# Nanobody design against ABC-three component system middle component 5

The target was ABC-three component system middle component 5, from Rhodobacterales.

Target sequence: MIGRLWFAQLDIYDCMRRMACLMSLRPDGFFRERLYILDFYFANSPMLHHTKMKIDVRSQFRELRIPRPEKSFVTYPSARLLFHQMEPVQKDALSALLGKGLAQPVKDDPRVLTLSAEGRSLYDSKLRHHIDDHEIDLATFLIEDFGPVGEDGMRALRESTGLRRAS

Starting nanobody, numbered sequentially rather than by an antibody scheme: QVQLQESGGGLVQPGGSLRLSCAASGRTSGIVAGSWFRQAPGKEREFVAVALWIFGLTFYADSVQGRFTVSRDDAKNTVYLQMNSLKPEDTAVYYCAIRVWRSSNRYSVYWGQGTQVTVSA

The predicted pose of the binder on its target:
């Protein structure tokens, strides 16, 4: 029996599913680094308790009723360590979405990634049924409250999380 | 509850081929991924290949890329691993793993018992 928090190689499906969900909820798209950080918290929501949040954001977070990490003989990895460990799976998942033509760069800014028409169709017809209401609520919080797009959106997100990743 | 039955292993010469099968039975609705792992003596279990149902994609470990092909038969709930150009370092017990979606935030991963593959002159 493997006593890990999650099986990295078995998670590529789940990572692709999560990224498609985030992109479906934000049609304007994502820079890669923002997508990676929000996906990390989508996958590891208890770690949100360890981020800096303004009072109105923390009030919204509290409504999600996400439990704090429990103490155990096995210490949870730090967010930074786990985020680093997820890098190969996240890169492979995003590369696969792009290579399959399910995600694409925006014409006016190739650094911004969105679902393609094919990706939207696959999401609506098949993936949507594998995403429950709690996951939608969490993803919406991540996009709209926790890491909203703005002029300094990446700087604020990096400061609140302590996470960063060079493209 | 999902039960997995692996088959197709055996002894083969270097350069030979084998085809492994992994048949799933029981509560098989919601299969989203079928994977192969292997474990050689004295080594940790390592990823070999995965087929994703919804995305229609396959992924391979670097060591088997171009030689192995993972596939599926939806009617039979079966995952296959076609292994060509086999090398002695491919000698291992091969395990099937099936990922089944049940609800948000639930891991439902089922493992087979393993099948031996031996590649020797």
């Amino acid at each position: 029996m493997i006593g890990r928090l999650w099986f990295a190689q078995l998670d590529i499906y789940d990572c692709m599913r999560r990224m498609a969900c985030l992109m479906s909820l934000r049609p304007d798209g994502f820079f890669r680094e923002r997508l990676y950080i929000l996906d990390f918290y989508f996958a590891n929501s208890p770690m949100l308790h360890h981020t800096k949040m303004k009072i109105d954001v923390r009030s919204q977070f509290r409504e999600l009723r996400i439990p704090r990490p429990e103490k155990s003989f096995v210490t949870y990895p730090s967010a930074r360590l786990l985020f680093h460990q997820m890098e190969p799976v996240q890169k492979d998942a995003l590369s696969a979405l792009l290579g399959k033509g399910l995600a694409q760069p925006v014409k006016d800014d190739p650094r911004v990634l969105t679902l393609s028409a094919e990706g939207r169709s696959l999401y609506d017809s098949k993936l949507r049924h594998h995403i429950d209401d709690h996951e939608i609520d969490l993803a919406t919080f991540l996009i709209e409250d926790f890491g909203p797009v703005g002029e300094d959106g990446m700087r604020a997100l990096r400061e609140s999380t302590g996470l960063r990743r060079a493209s | 509850q999902v039960q997995l039955q692996e088959s197709g292993g055996g002894l083969v010469q270097p350069g030979g081929s084998l085809r492994l099968s992994c048949a799933a039975s029981g509560r098989t609705s919601g299969i989203v991924a079928g994977s192969w792992f292997r474990q050689a003596p004295g080594k940790e279990r390592e990823f070999v290949a995965v087929a994703l149902w919804i995305f229609g994609l396959t992924f391979y470990a670097d060591s088997v890329q171009g030689r192995f092909t993972v596939s599926r038969d939806d009617a039979k709930n079966t995952v296959y691993l076609q292994m060509n150009s086999l090398k002695p370092e491919d000698t291992a017990v091969y395990y099937c793993a099936i990922r089944v979606w049940r609800s948000s935030n639930r891991y439902s991963v089922y493992w087979g018992q393993g099948t031996q593959v031996t590649v020797s002159a």

All structures and binding effects here were computed, and experiments might show something different.

## Candidate 1

Binder Arg99 went to Ile and Trp101 to Arg. Arg99 had formed a salt bridge with target Asp11 and a hydrogen bond to the Leu10 backbone, while Trp101 had rested on target His130.

The pair left the binder's predicted stickiness about the same and was dropped. In a shifted pose, Ile99 lost both bonds, while Arg101 paired with target Glu135 but approached the positive Arg17. Gains and losses may have cancelled.

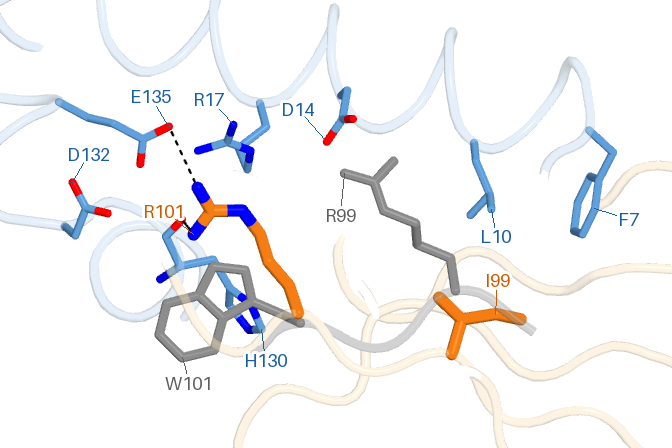
Trp101 to Arg and Arg99 to Ile near target Leu10, Arg17 and Glu135, with old side chains gray, new ones orange and target residues blue. Throughout, dashed lines are the polar contacts of just the one model drawn; the discussion ignores those that don't recur across predictions.

## Candidate 2

Binder Phe59, which lay against target Ile12, Met16 and Ala96, went to Val.

Predicted affinity trailed that of the working design. Valine reached only Ile12, probably being too short to span this nonpolar patch.

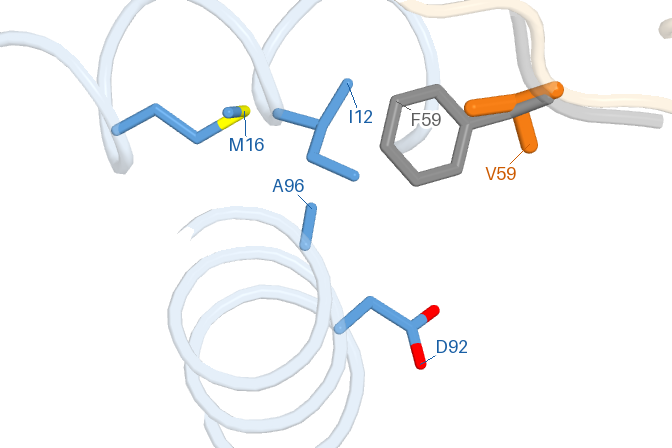
Phe59 to Val near target Ile12, Met16 and Ala96.

## Candidate 3

The binder replacements were Leu57 to Asp, Phe59 to Leu, Ser104 to Arg and Tyr107 to Val. Leu57 and Phe59 had together covered target Ile12, Met16, Ala96 and Lys100; the others had no lasting contact.

The set was predicted to be strongly affinity-reducing. The pose moved, Asp57 paired with target Lys100, and Leu59 met target Gln9. A salt bridge apparently could not repay the lost nonpolar packing, though no replacement was tested alone.

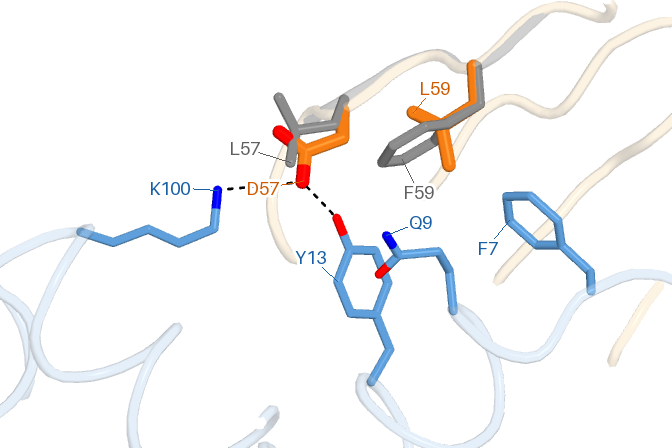
Phe59 to Leu and Leu57 to Asp near target Gln9 and Lys100, with the old binder laid onto the new pose.

## Candidate 4

Binder Leu52, which touched target Ile12 and Tyr13, went to Phe, and Ser104, without a steady partner, went to Thr.

The pair rendered the binder stickier in the prediction, and this became the working design. In a shifted pose, Phe52 met target Gln9, Leu10 and Tyr13, while Thr104 hydrogen-bonded to target Asp132 and Glu135. Either could have outweighed the loss of binder Arg99's salt bridge.

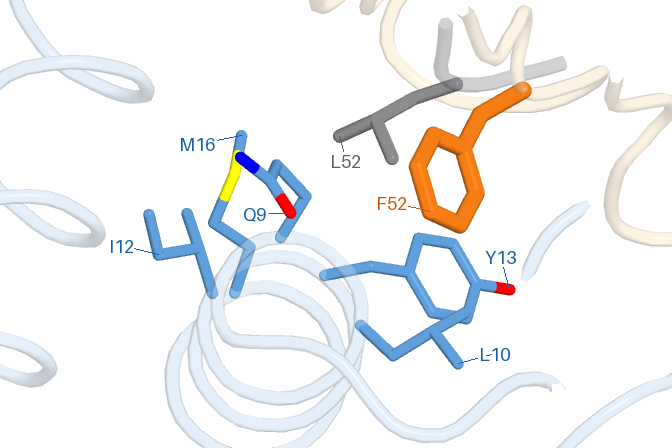
Leu52 to Phe near target Gln9, Leu10 and Tyr13.

## Candidate 5

Binder Ser103, which grazed target Asp132, went to Trp.

Computed affinity roughly equalled that of the working design, which stayed. The ring settled on Asp132, but binder Thr104 lost its hydrogen bonds to that residue, suggesting an even trade.

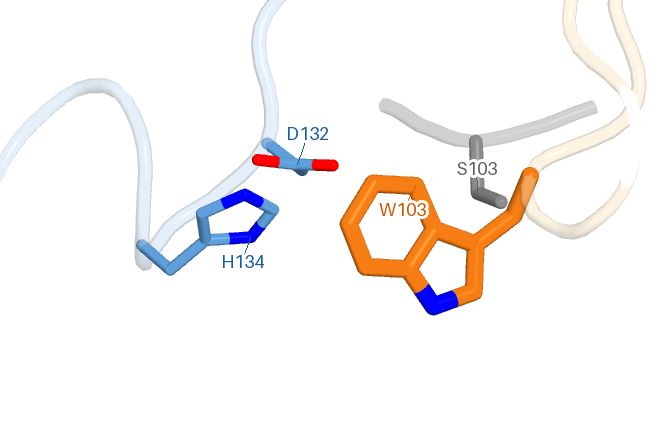
Ser103 to Trp near target Asp132 and His134.

## Candidate 6

Binder Arg99, now resting only on target Leu10, went to Leu.

This replacement was predicted to be affinity-enhancing and was kept. Leucine contacted both Trp6 and Leu10 of the target. These nonpolar neighbours probably suited it better than an arginine that no longer had a charged partner.

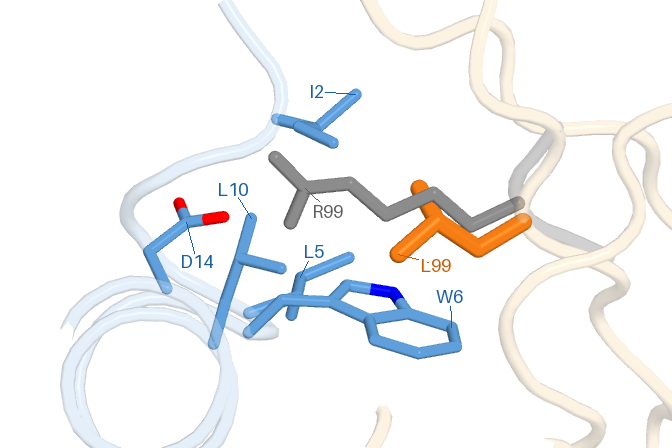
Arg99 to Leu near target Trp6 and Leu10.

## Candidate 7

Binder Gly30, which brushed target His130, went to Ser, and Ser35, which lay against target Trp6, went to Ala.

The modelled binder was hardly more or less sticky, and neither replacement was kept. Both contacts persisted, so these small changes probably altered little.

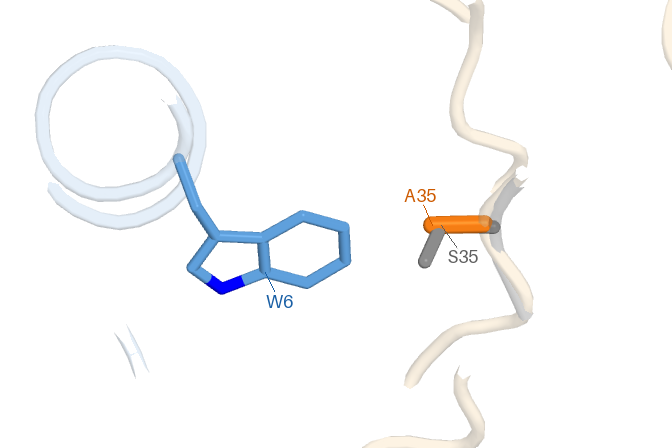
Ser35 to Ala beside target Trp6.

## Candidate 8

The binder replacements were Val50 to Phe, Ala97 to Asp, Trp101 to Asn and Thr104 to Phe. Val50 had touched target Trp6 and Gln9, and Ala97 had grazed Trp6. Trp101 had covered target His130 through Asp132, while Thr104 had hydrogen-bonded to target Asp132, His134 and Glu135.

Predicted affinity fell far below the working design's. Asn101 bonded to target Arg17, and Phe104 packed widely but lacked threonine's hydroxyl. Losing the tryptophan's packing and most of those hydrogen bonds plausibly hurt, although the other replacements may have contributed.

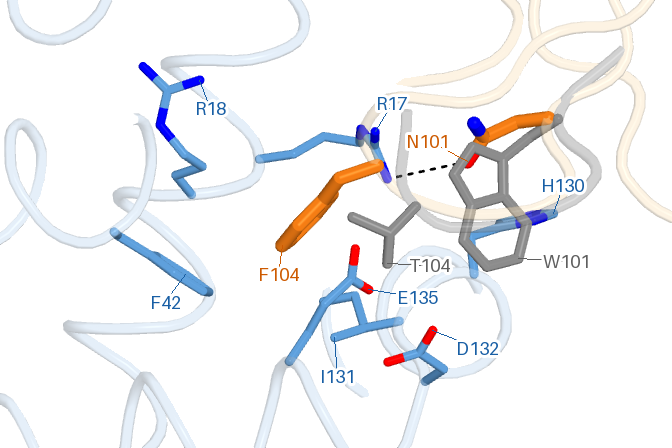
Thr104 to Phe and Trp101 to Asn near target Arg17, Asp132 and Glu135.

## Candidate 9

Binder Gly30 went to Ser, Ile31 to Val, Phe55 to Tyr and Leu99 to Val. The first two had skimmed target His130, and Leu99 had touched target Trp6 and Leu10. Phe55 had nestled among target Tyr13, Met16, Arg17, Leu97, Leu102, Leu122 and Leu127.

Together they made the binder far less sticky in the prediction. Tyr55 lost target Arg17 and Leu97, and Val99 lost target Trp6. A hydroxyl among leucines may have been costly, but its effect was not isolated.

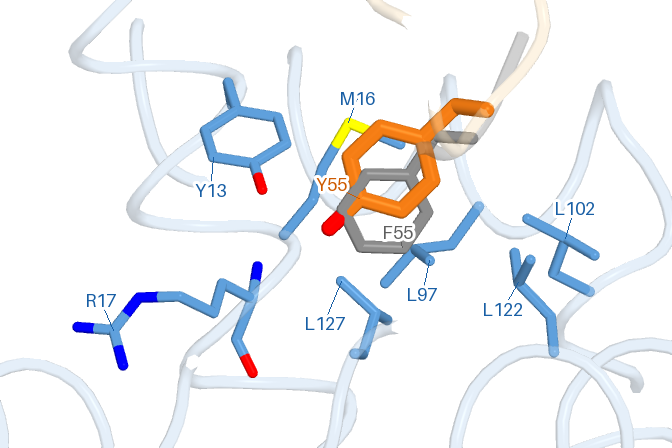
Phe55 to Tyr among target Tyr13, Met16, Leu102 and Leu127.

## Candidate 10

Binder Phe52, which covered target Gln9, Leu10 and Tyr13, went back to Leu.

The reversal was computed to be affinity-reducing. Leucine held only Tyr13, suggesting that the ring's reach mattered in this setting.

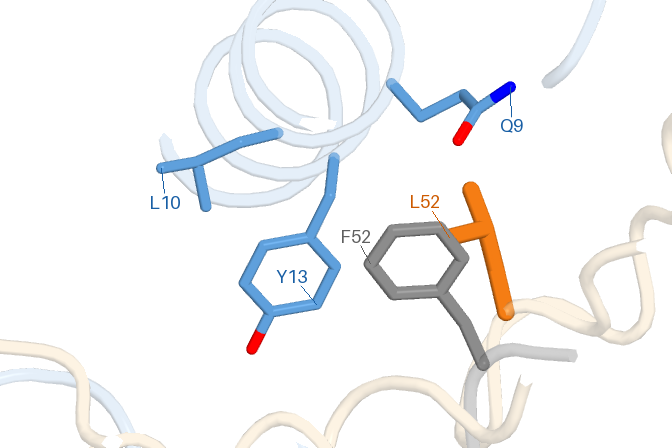
Phe52 to Leu near target Gln9, Leu10 and Tyr13.

## Candidate 11

Binder Ala33, which sat against target Trp6, went to Thr.

Expected affinity trailed that of the working design. Threonine scarcely met Trp6, and binder Val50 lost it too. The branched, polar side chain may have disturbed local packing.

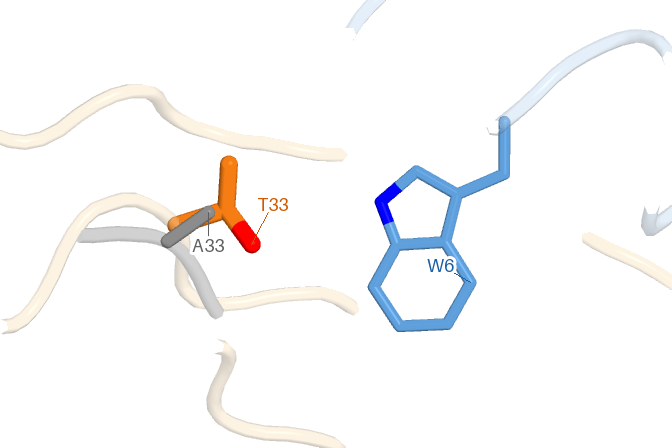
Ala33 to Thr beside target Trp6.

## Candidate 12

The binder replacements were Gly30 to Asn, Ala33 to Leu, Phe52 to Leu and Val100 to Leu. Gly30 had grazed target His130, Ala33 had touched target Trp6, and Phe52 had covered target Gln9, Leu10 and Tyr13. Val100 had no steady partner.

The set was predicted to be affinity-enhancing, and all four were carried forward. Asn30 lay against target His130, Leu52 kept only target Tyr13, and neither Leu33 nor Leu100 made lasting contact. The contacts did not readily explain the gain. Since Phe52 to Leu alone had hurt, the other replacements presumably compensated.

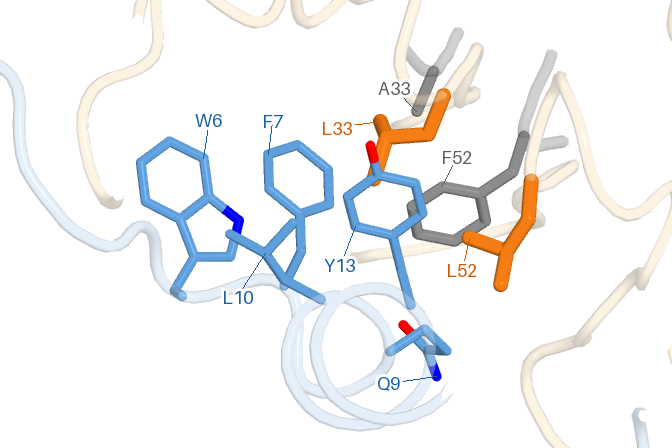
Phe52 to Leu and Ala33 to Leu near target Trp6 and Tyr13.

## Candidate 13

Binder Ile31 went to Leu, Ile54 to Val, Leu99 to Asp and Ser108 to Lys. Ile54 had contacted target Leu122, Lys126, Leu127 and His130. Ile31 and Leu99 had merely brushed target His130 and Leu10, respectively, and Ser108 had no stable contact.

The modelled binder became far less sticky. Val54 retained only the two target leucines, and Asp99 placed a charge near target Leu10. Either could have contributed.

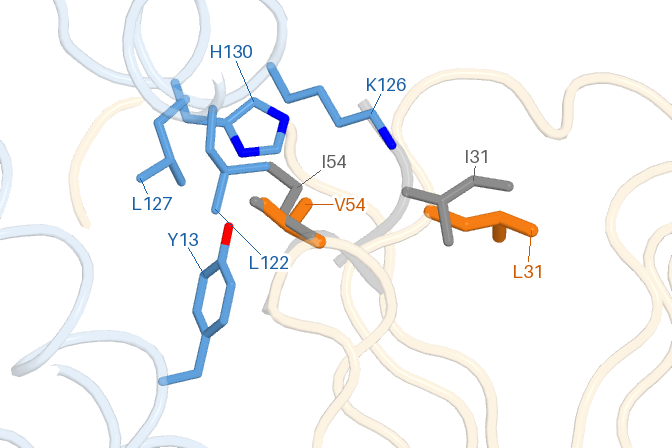
Ile54 to Val and Ile31 to Leu near target Leu122, Leu127 and His130.

## Candidate 14

Binder Ile54 went to Asn, Ser103 to Val, Tyr107 to Phe and Ser108 to Lys. Ile54 had covered the same target patch, Ser103 had grazed target Asp132, and Ser108 had been free. Tyr107 had touched target Leu10 and hydrogen-bonded to target Asp14.

Predicted affinity lagged far behind the working design's. Asn54 kept only target Leu127, and Phe107 lost the hydrogen bond. Polarity had probably been added where it fitted poorly and removed where it had a partner.

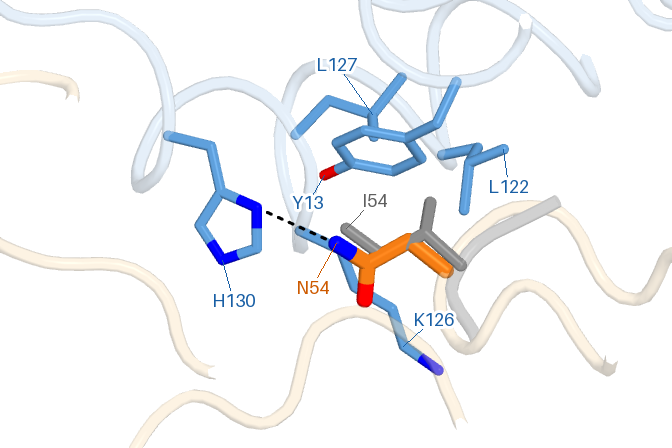
Ile54 to Asn near target Leu122, Lys126 and Leu127.

## Candidate 15

Binder Leu33, without a steady partner, went to Pro, and Phe59, now against target Gln9 and Ile12, went to Ile.

The pair was predicted to be strongly affinity-reducing. The pose shifted, Pro33 met target Tyr13, and Ile59 lost target Ile12. Proline may have strained its loop, and removing the ring may also have cost packing.

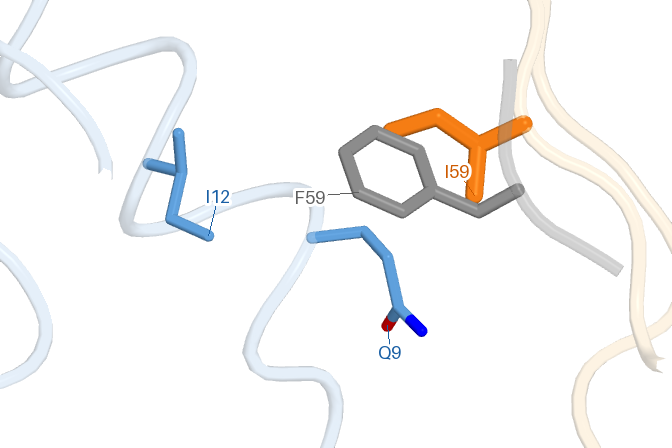
Phe59 to Ile near target Gln9 and Ile12.

## Candidate 16

Binder Leu52 went to Val and Phe55 to Trp. Both had touched target Tyr13, and Phe55 also target Met16, Leu102 and Leu127.

Predicted stickiness barely changed, and the working design stayed. Val52 kept target Tyr13, while Trp55 bonded to its backbone and added target Arg17, Leu97 and Leu122. The pocket seemed to accept a larger ring, with losses elsewhere perhaps offsetting any gain.

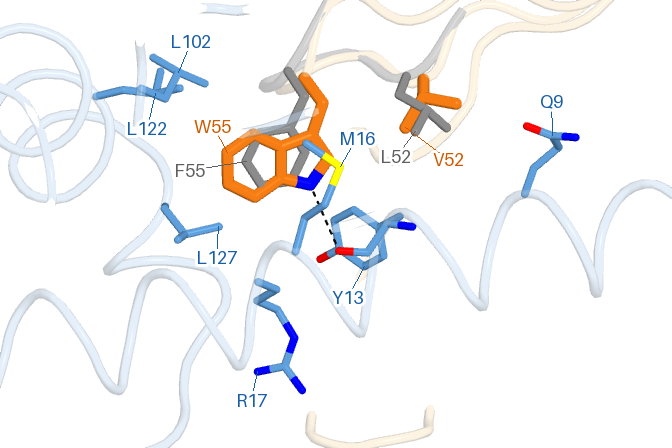
Phe55 to Trp and Leu52 to Val near target Tyr13, Met16 and Arg17.

## Candidate 17

Binder Leu52, on target Tyr13, went to Val, and Thr104, bonded to target Asp132, His134 and Glu135, went to Asp.

Computed affinity fell short of the working design's. Asp104 kept only a backbone hydrogen bond and sat near the like charge of target Asp132. Repulsion and lost bonds were the likelier causes, since Val52 had been tolerated alongside Trp55.

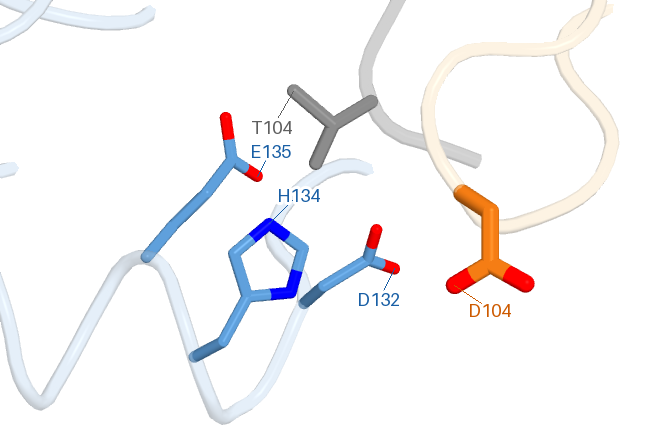
Thr104 to Asp near target Asp132, His134 and Glu135.

## Candidate 18

Binder Trp101, which lay across target His129 through Asp132, went to His.

The replacement was predicted to be about affinity-neutral and was not kept. Histidine touched only target His130, but a new hydrogen bond to that residue's backbone may have made up for the smaller ring.

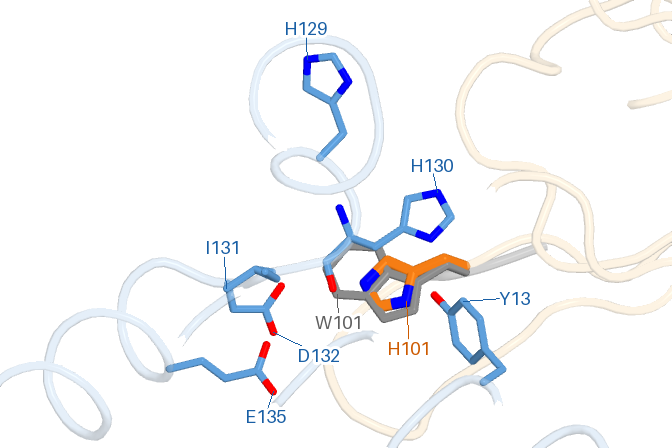
Trp101 to His near target His129, His130 and Asp132.

## What the predictions favored

Candidate 12 was the best design, with predicted binding far better than the start. It carried Gly30 to Asn, Ala33 to Leu, Arg99 to Leu, Val100 to Leu and Ser104 to Thr.

Final sequence: QVQLQESGGGLVQPGGSLRLSCAASGRTSNIVLGSWFRQAPGKEREFVAVALWIFGLTFYADSVQGRFTVSRDDAKNTVYLQMNSLKPEDTAVYYCAILLWRSTNRYSVYWGQGTQVTVSA

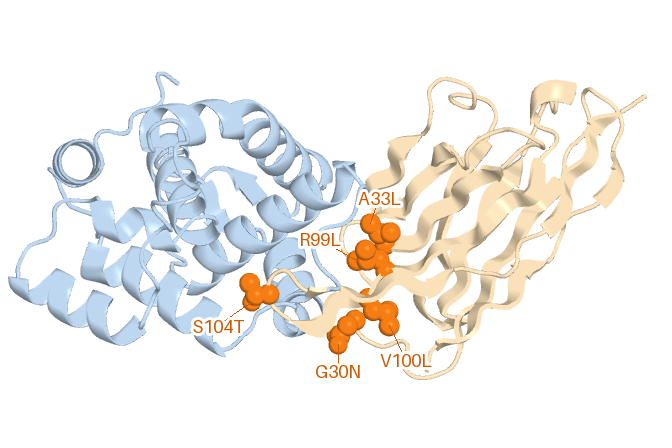
The final complex, with the target pale blue, the binder pale orange and side chains that differ from the start as orange spheres.

The predictions favored a nonpolar core in the binder's CDR2: Ile54 against target Leu122 and Leu127, Phe or Trp at 55 beside target Tyr13 and Met16, Leu57 on target Met16, and Phe59 on target Ile12. Binder position 52 accepted Leu, Phe or Val, depending on the accompanying replacements.

In CDR3, they favored Leu99 over an unpaired arginine, Trp or His at 101 against target His130, and a neutral, hydrogen-bonding Thr104 facing target Asp132 and Glu135.

They disfavored Val59 and Thr33 in the binder, each tested alone. Smaller or polar residues at 54, Tyr55, Pro33, and Asp at 57, 99 or 104 also looked best avoided, though that evidence came only from combined replacements.